# Fitting a helical minibinder to the loops of a lipocalin-like protein

A protein surface made mostly of loops poses a mixed chemical problem. Its oily side chains need cover, while its charges and exposed backbone need polar partners to replace any water that a binder displaces. The site considered here, on a lipocalin-like domain-containing protein from Prevotellaceae, presented all of these at once. Every structure and binding outcome described below was predicted by computer, not measured.

Target sequence: MRILKLLPLLFGMMLMTACDNNDDEWELSEIEGLQGHWALERVGYFGNPLEFKRGQIVYLFTSDNKMIVNATIDNPPLFKQGIHNYNYKLGTEKITIDGIEFGFRLDGHQMTIVEPGASYDAGGIFDFVKVKK

Starting binder: SKVSPKEEKRFYKKFSDYMSEGDFDGAYEAYKNYLKKAGLDLSEEEVEKRFLKVVDKFYSSMALAKQLQ

The predicted pose of the binder on its target:
């Protein structure tokens, strides 16, 4: 089996192992930078932020330009439910994921991804925090 | 001229209020006025096309909000 096809499985196995620590299941990471796990905390639509529980939607950015989504809720925003692998390309203030160009800001342990059309077409503003594992 | 983040937030709240009341004409006029204030010179057809996308996004965001409760 190719190593790329193992990444979603390894990610899921790491999540299962992390469940042994109920108090700090999704602890904040002390390591800066894009590569790693990012838990979606908030989406801004129509002046009403929607709050997510840590772990409902997790993005993993890898050094080989893959973004692995693990979305456990029904009808998640942006990318479909389940575990899926996408190519990404990082720009200066943009990130292209699966051919879609998003606004992008990385600030230490916080990341913001901006859906196309945020200002005039009600695109969402997605706030993430970097988590361990 | 471009709109400020405060004007953007105020617009989306007003739009949401109109939609929640079922006042789709009010929502449309609010959206049309918002685009004009932002300096976008769009035809009526383009404004209507964008409005329908924003309405779809509004209902999708409401469905997501209910799911997260």

In the starting model of the 69-residue binder, the first helix lay against target F46 and A122, and the second gathered around target Y120. The third ran from target D121 past Y45 to L50, F52 and D74. Each trial made replacements in the parent, meaning the best design up to that point.

## 1. Q67→E/L68→F

This pair was predicted to diminish binding sharply. In the parent, binder Q67 hydrogen-bonded to the backbone of target D74, and binder L68 rested on target F52. The variant could not be placed reliably, so its contacts are unknown. Glutamate cannot donate a hydrogen bond and may have been repelled by D74, though the bulkier phenylalanine could also have interfered.

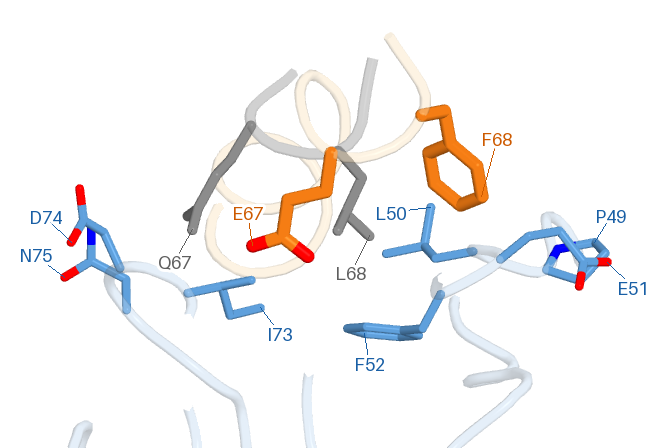
Q67→E/L68→F laid onto the parent's pose near target L50, F52 and D74, with old side chains gray, new ones orange and target residues blue. Dashes in these pictures mark polar contacts in a single prediction; the text goes by what most predictions agree on, which may be fewer bonds.

## 2. S16→G/S61→V

By the model, this variant was more likely to bind, and it became the parent. Binder position 16 only grazed the target with either residue. In the third helix, S61 had touched target Y45, while V61 reached both Y45 and F46. A nonpolar side chain plausibly suited these rings better than a hydroxyl, but the replacements were not tested separately, and contacts around binder Y12 also shifted.

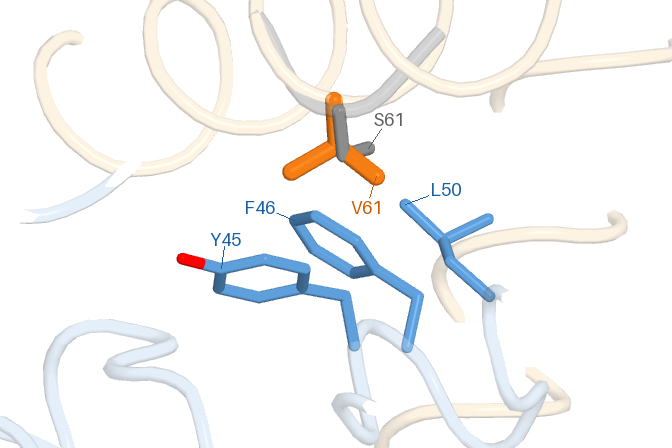
S61→V beside target Y45, F46 and L50.

## 3. Y12→R/A65→Y

These replacements were predicted to boost binding and were carried forward. Binder Y12 had lain against target F46 and hydrogen-bonded to the backbone from S119 to A122. R12 instead bonded to the backbone of target G44, Y45, A118 and G123, bridging two stretches of chain, a job suited to arginine's broad fan of hydrogen-bond donors. Meanwhile, binder Y65 settled against target L50, which alanine had hardly reached. Either change could have contributed.

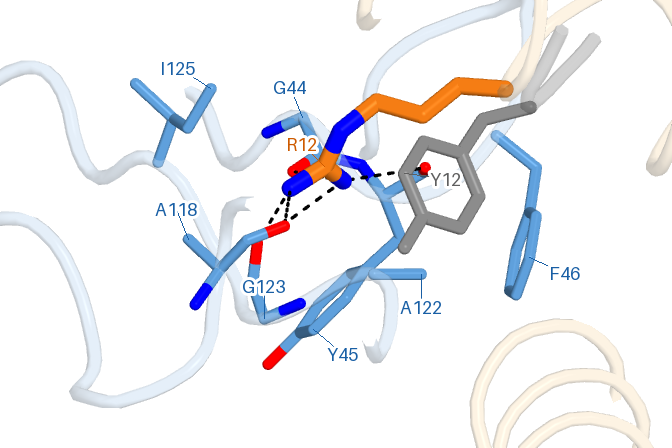
Y12→R among target G44, Y45, A118 and G123.

## 4. E8→Q/R12→K

The model made this variant much less likely to bind. Binder Q8 touched target S119 just as E8 had. K12 leaned on target F46 and kept the backbone bonds to A118 and G123, but lost those to G44 and Y45. Since lysine preserved the charge, the result suggested that arginine's shape mattered, although a cost at position 8 could not be excluded.

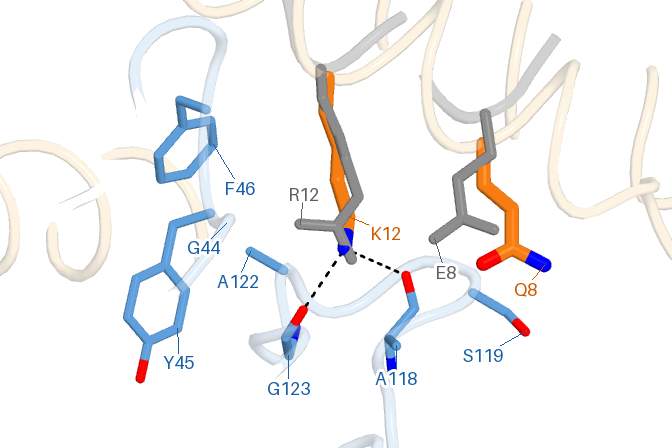
E8→Q/R12→K near target G44, Y45, A118, S119 and G123.

## 5. E8→W/R12→T

Predicted binding fell steeply. Binder W8 spread over target A118, S119 and I125 and hydrogen-bonded to the A118 backbone. The short T12 touched only target F46, giving up the arginine's whole network. The added surface at position 8 apparently could not make up for that loss.

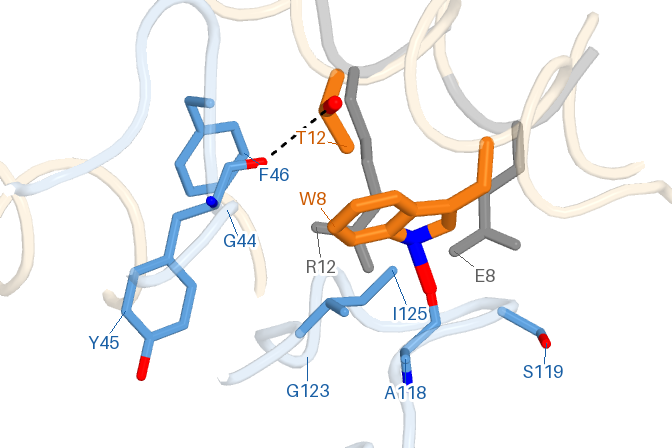
E8→W/R12→T near target F46, A118, S119 and I125.

## 6. S1→Q/Q67→R

This design was less likely to bind, by the model. The binder's first residue went from brushing the target to making no lasting contact. Binder Q67 had bonded to target N75 and the D74 backbone, whereas R67 engaged only N75, and binder R12 also lost its bond to target G44. Despite the nearby acid, arginine formed no salt bridge, so glutamine's shorter amide may have been the better fit.

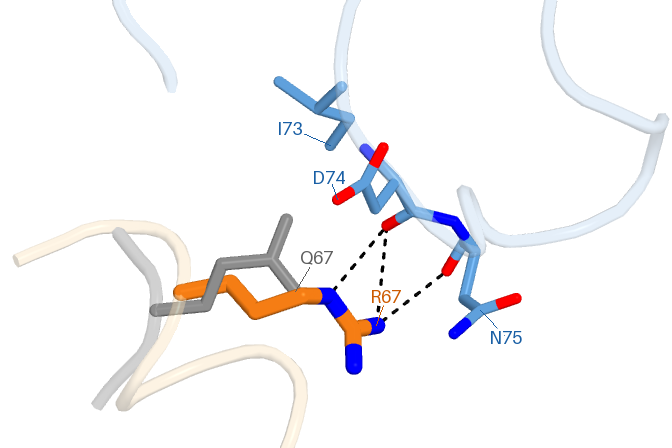
Q67→R beside target I73, D74 and N75.

## 7. S1→Y/F15→W

Together, these were predicted to diminish binding greatly. Binder Y1 only skimmed target Y120, and W15 sat on target F46 as F15 had. Their surroundings changed more: binder F11, R12 and Y31 gained contact with F46, while binder K57 lost it and Y31 lost its bond to target D121. The larger ring may have disturbed the fit around F46.

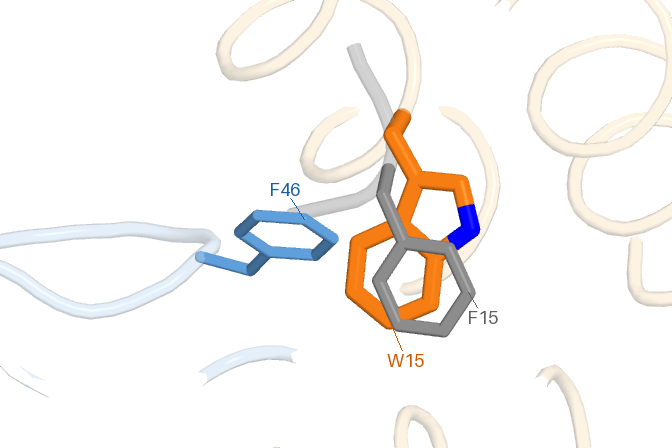
F15→W against target F46.

## 8. R12→K/V47→I

The variant came out less likely to bind in the model. Neither valine nor isoleucine at binder position 47 held a contact with the target. K12 touched target F46 and bonded through its own backbone to G47, but the arginine's hydrogen bonds were gone, and binder K57 and V61 slipped off F46. This again suggested that lysine was a poor stand-in at position 12.

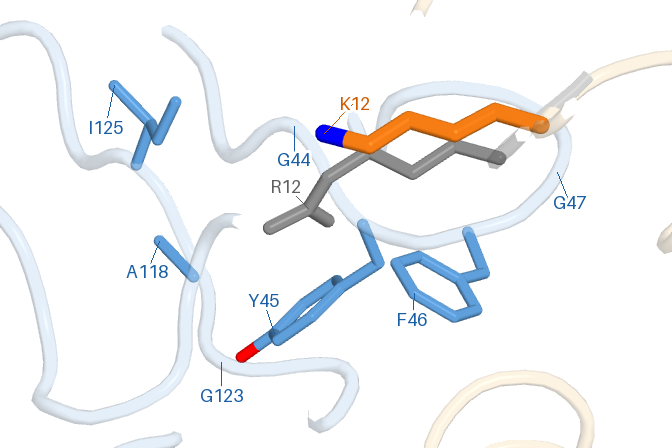
R12→K near target G44, Y45, F46, G47 and G123.

## 9. S1→W/K57→M

This combination was predicted to diminish binding. Binder W1 reached target S119 and Y120, which serine had only brushed, while binder A38 lost Y120. In the third helix, K57 had lain along target Y45 and F46 and bonded to the D121 backbone. M57 touched Y45, A122 and G123 but lost F46 and that bond. Methionine mimics lysine's nonpolar stem without its donor tip, which may explain the cost.

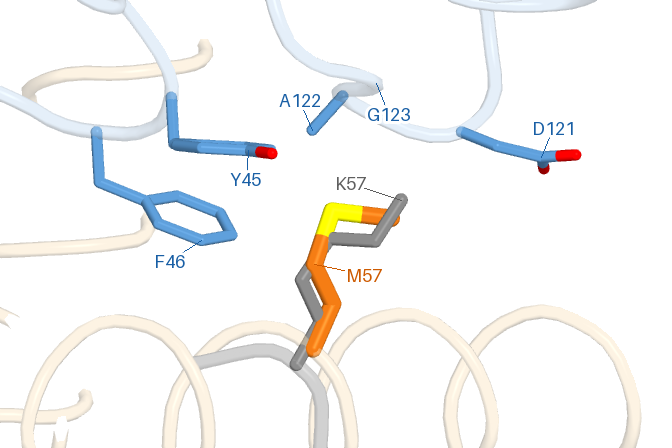
K57→M among target Y45, F46, D121, A122 and G123.

## 10. L35→M/L68→Q

Binding became far less likely, according to the model. Binder M35 kept leucine's contact with target Y120, but Q68 left target F52 for L50. Binder R12 also lost target G44, and binder V61 lost L50. A polar amide was probably poor cover for this oily patch, though methionine's share of the effect is unknown.

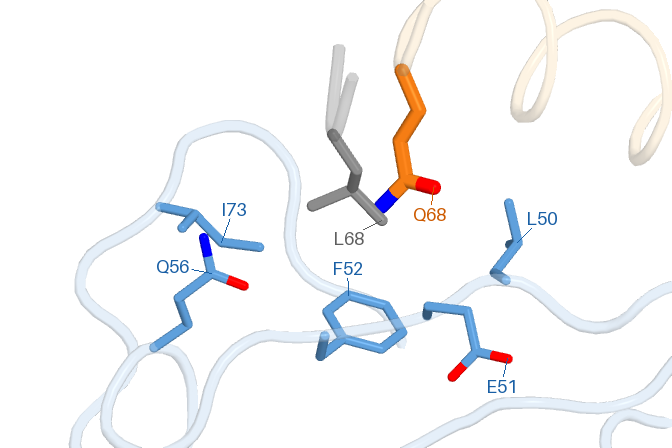
L68→Q near target L50, E51 and F52.

## 11. R12→V/L68→H

The prediction was for greatly diminished binding, and no dependable pose emerged. Valine has no side-chain donors to replace binder R12's bonds to the target backbone, and histidine is more polar than the leucine that had covered target F52. With both ends of the interface altered, the loss could not be assigned to either.

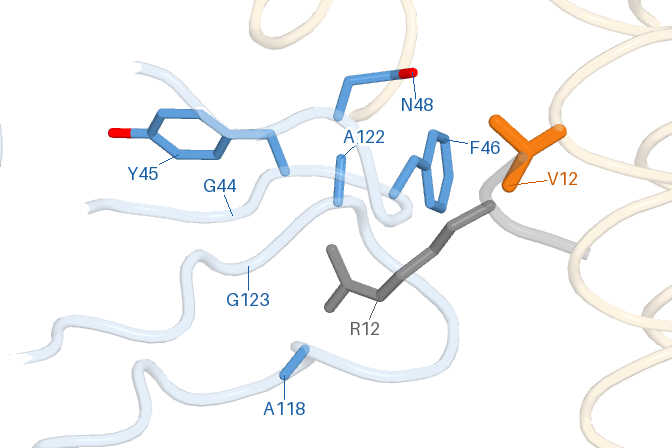
R12→V near target G44, Y45, A118 and G123.

## 12. K53→I/K57→R

The model judged this variant more likely to bind, making it the new parent. Binder position 53 had no sustained target contact before or after. R57 kept lysine's contacts with target Y45, F46 and the D121 backbone, and added A122 and G123. Binder R12 also gained a bond to the target's A122 backbone, and binder L68 reached target L50. Arginine's flat, polar head plausibly filled the space better, although I53 might have helped indirectly.

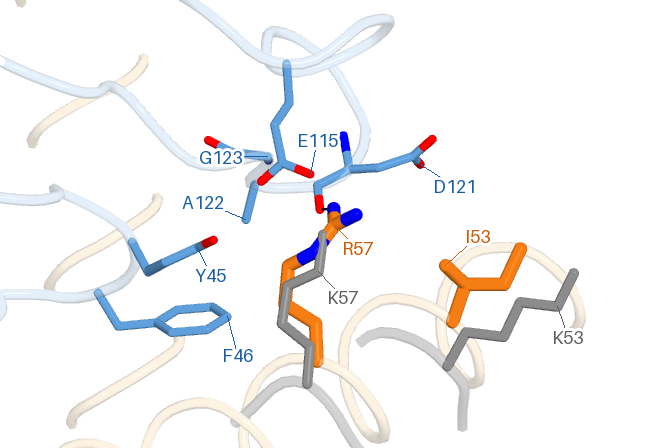
K53→I/K57→R, with target Y45, F46, D121, A122 and G123.

## 13. G16→N/L35→P

These replacements were predicted to diminish binding severely, leaving no trustworthy pose. Binder G16 had been just within reach of target F46, while L35 lay against target Y120. Proline lacks the backbone hydrogen that a helix needs and may have distorted the second helix. Asparagine could also have crowded F46.

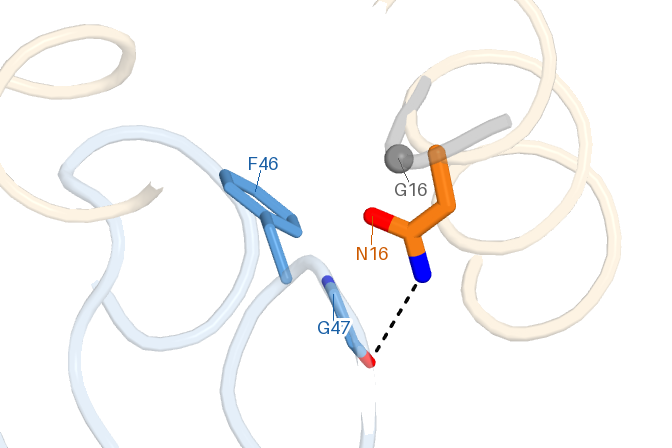
G16→N near target F46 and G47.

## 14. L40→F/L68→E

By the model, the result was much less likely to bind, and its placement was uncertain. Binder L40, in a loop, had helped enclose target Y120, and binder L68 had covered target L50 and F52. Glutamate would bring a charge to that nonpolar patch, close to target E51. That seemed a likely penalty, though F40 may also have fitted poorly.

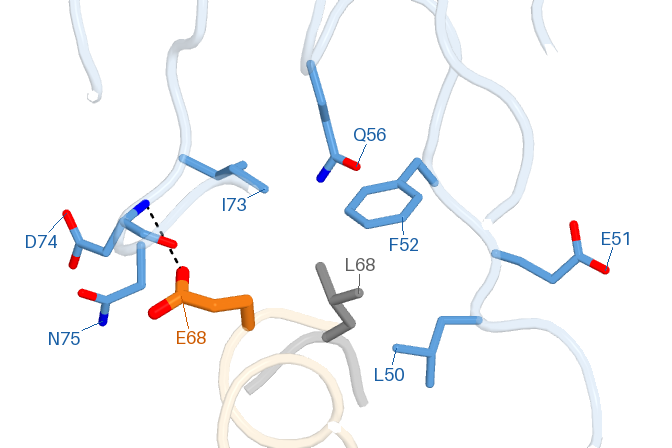
L68→E near target L50, E51, F52 and D74.

## 15. R57→M/Y65→V

A large drop in predicted binding followed, with no reliable structure to inspect. Methionine could not supply binder R57's hydrogen bond to the target's D121 backbone, echoing trial 9. Valine also offered less reach than binder Y65 for covering target L50, so both replacements may have contributed.

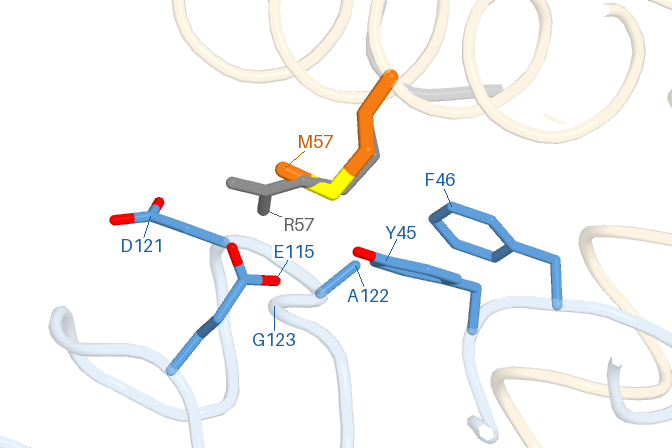
R57→M among target Y45, F46, D121 and A122.

## 16. V54→A/L64→F

This pair made binding far less likely in the model, which settled on no clear pose. Binder V54 had nestled against target F46 and D121, and binder L64 against target L50. Alanine may have left a gap, or phenylalanine may have crowded its neighbours, but no new contacts were available to distinguish these ideas.

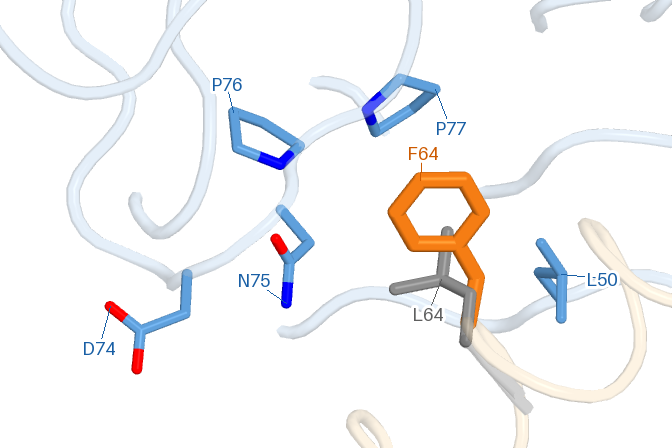
L64→F laid onto the parent's pose near target L50, D74, N75 and P77.

## 17. R12→T/F15→S

Predicted binding was again greatly diminished, and the pose was unresolved. Binder R12 had tied together two stretches of target backbone, while binder F15 covered target F46. Small hydroxyl side chains probably offered neither the reach for the first job nor the nonpolar surface for the second.

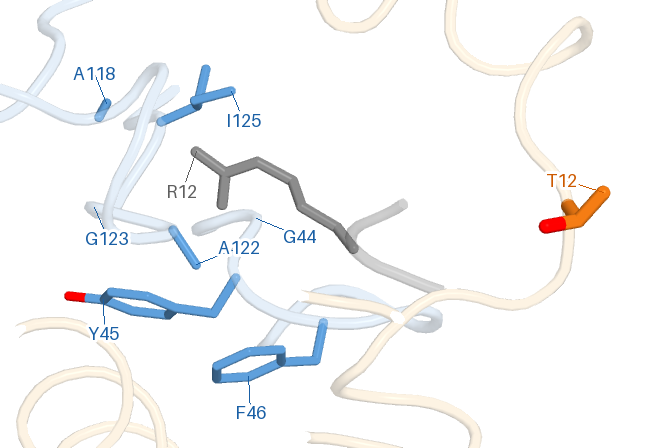
R12→T laid onto the parent's pose near target G44, Y45, A118 and G123.

## The resulting design

The best design came from trial 12 and carried Y12→R/S16→G/K53→I/K57→R/S61→V/A65→Y. By the model, it was far more likely to bind than the starting design, and its interface was predicted with confidence.

Final binder: SKVSPKEEKRFRKKFGDYMSEGDFDGAYEAYKNYLKKAGLDLSEEEVEKRFLIVVDRFYSVMALYKQLQ

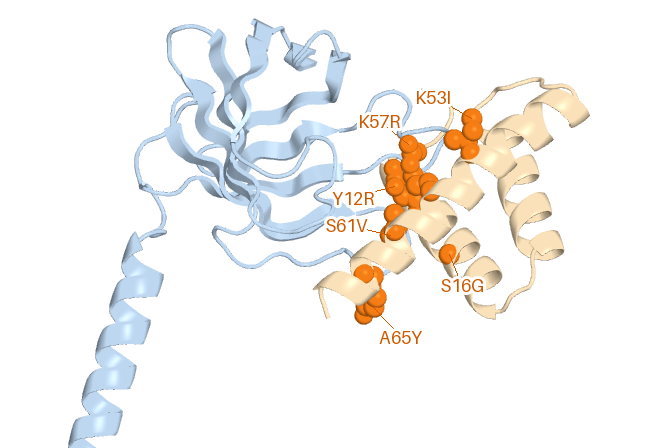
The whole final complex, with the target pale blue, the binder pale orange and side chains that differ from the start shown as orange spheres.

## What this target wants from a binder

The predictions favored long hydrogen-bond donors directed at the target's backbone. Arginine at binder position 12 linked target G44 and Y45 with A118, A122 and G123, and every variant that replaced it with lysine, threonine or valine fared worse. Arginine at binder position 57 combined contact with target Y45 and F46 with a bond to the D121 backbone. Neither variant with methionine there matched its parent.

Around these, the models favored close nonpolar cover. Binder F15, V54, F58 and V61 surrounded target F46, and binder L35, A38 and L40 enclosed target Y120. Binder L64, Y65 and L68 covered target L50, with L68 also reaching F52. At the polar spots, binder Y31 and R50 paired with target D121, and the neutral amide of binder Q67 met target D74 and N75.

The predictions argued against polar or charged side chains at binder position 68, either charge at 67, proline in the second helix, and larger aromatics at 15, 40, 64 or 68. Because replacements always came in pairs, these preferences remain inferences, best supported at positions 12, 57 and 68, where several variants agreed.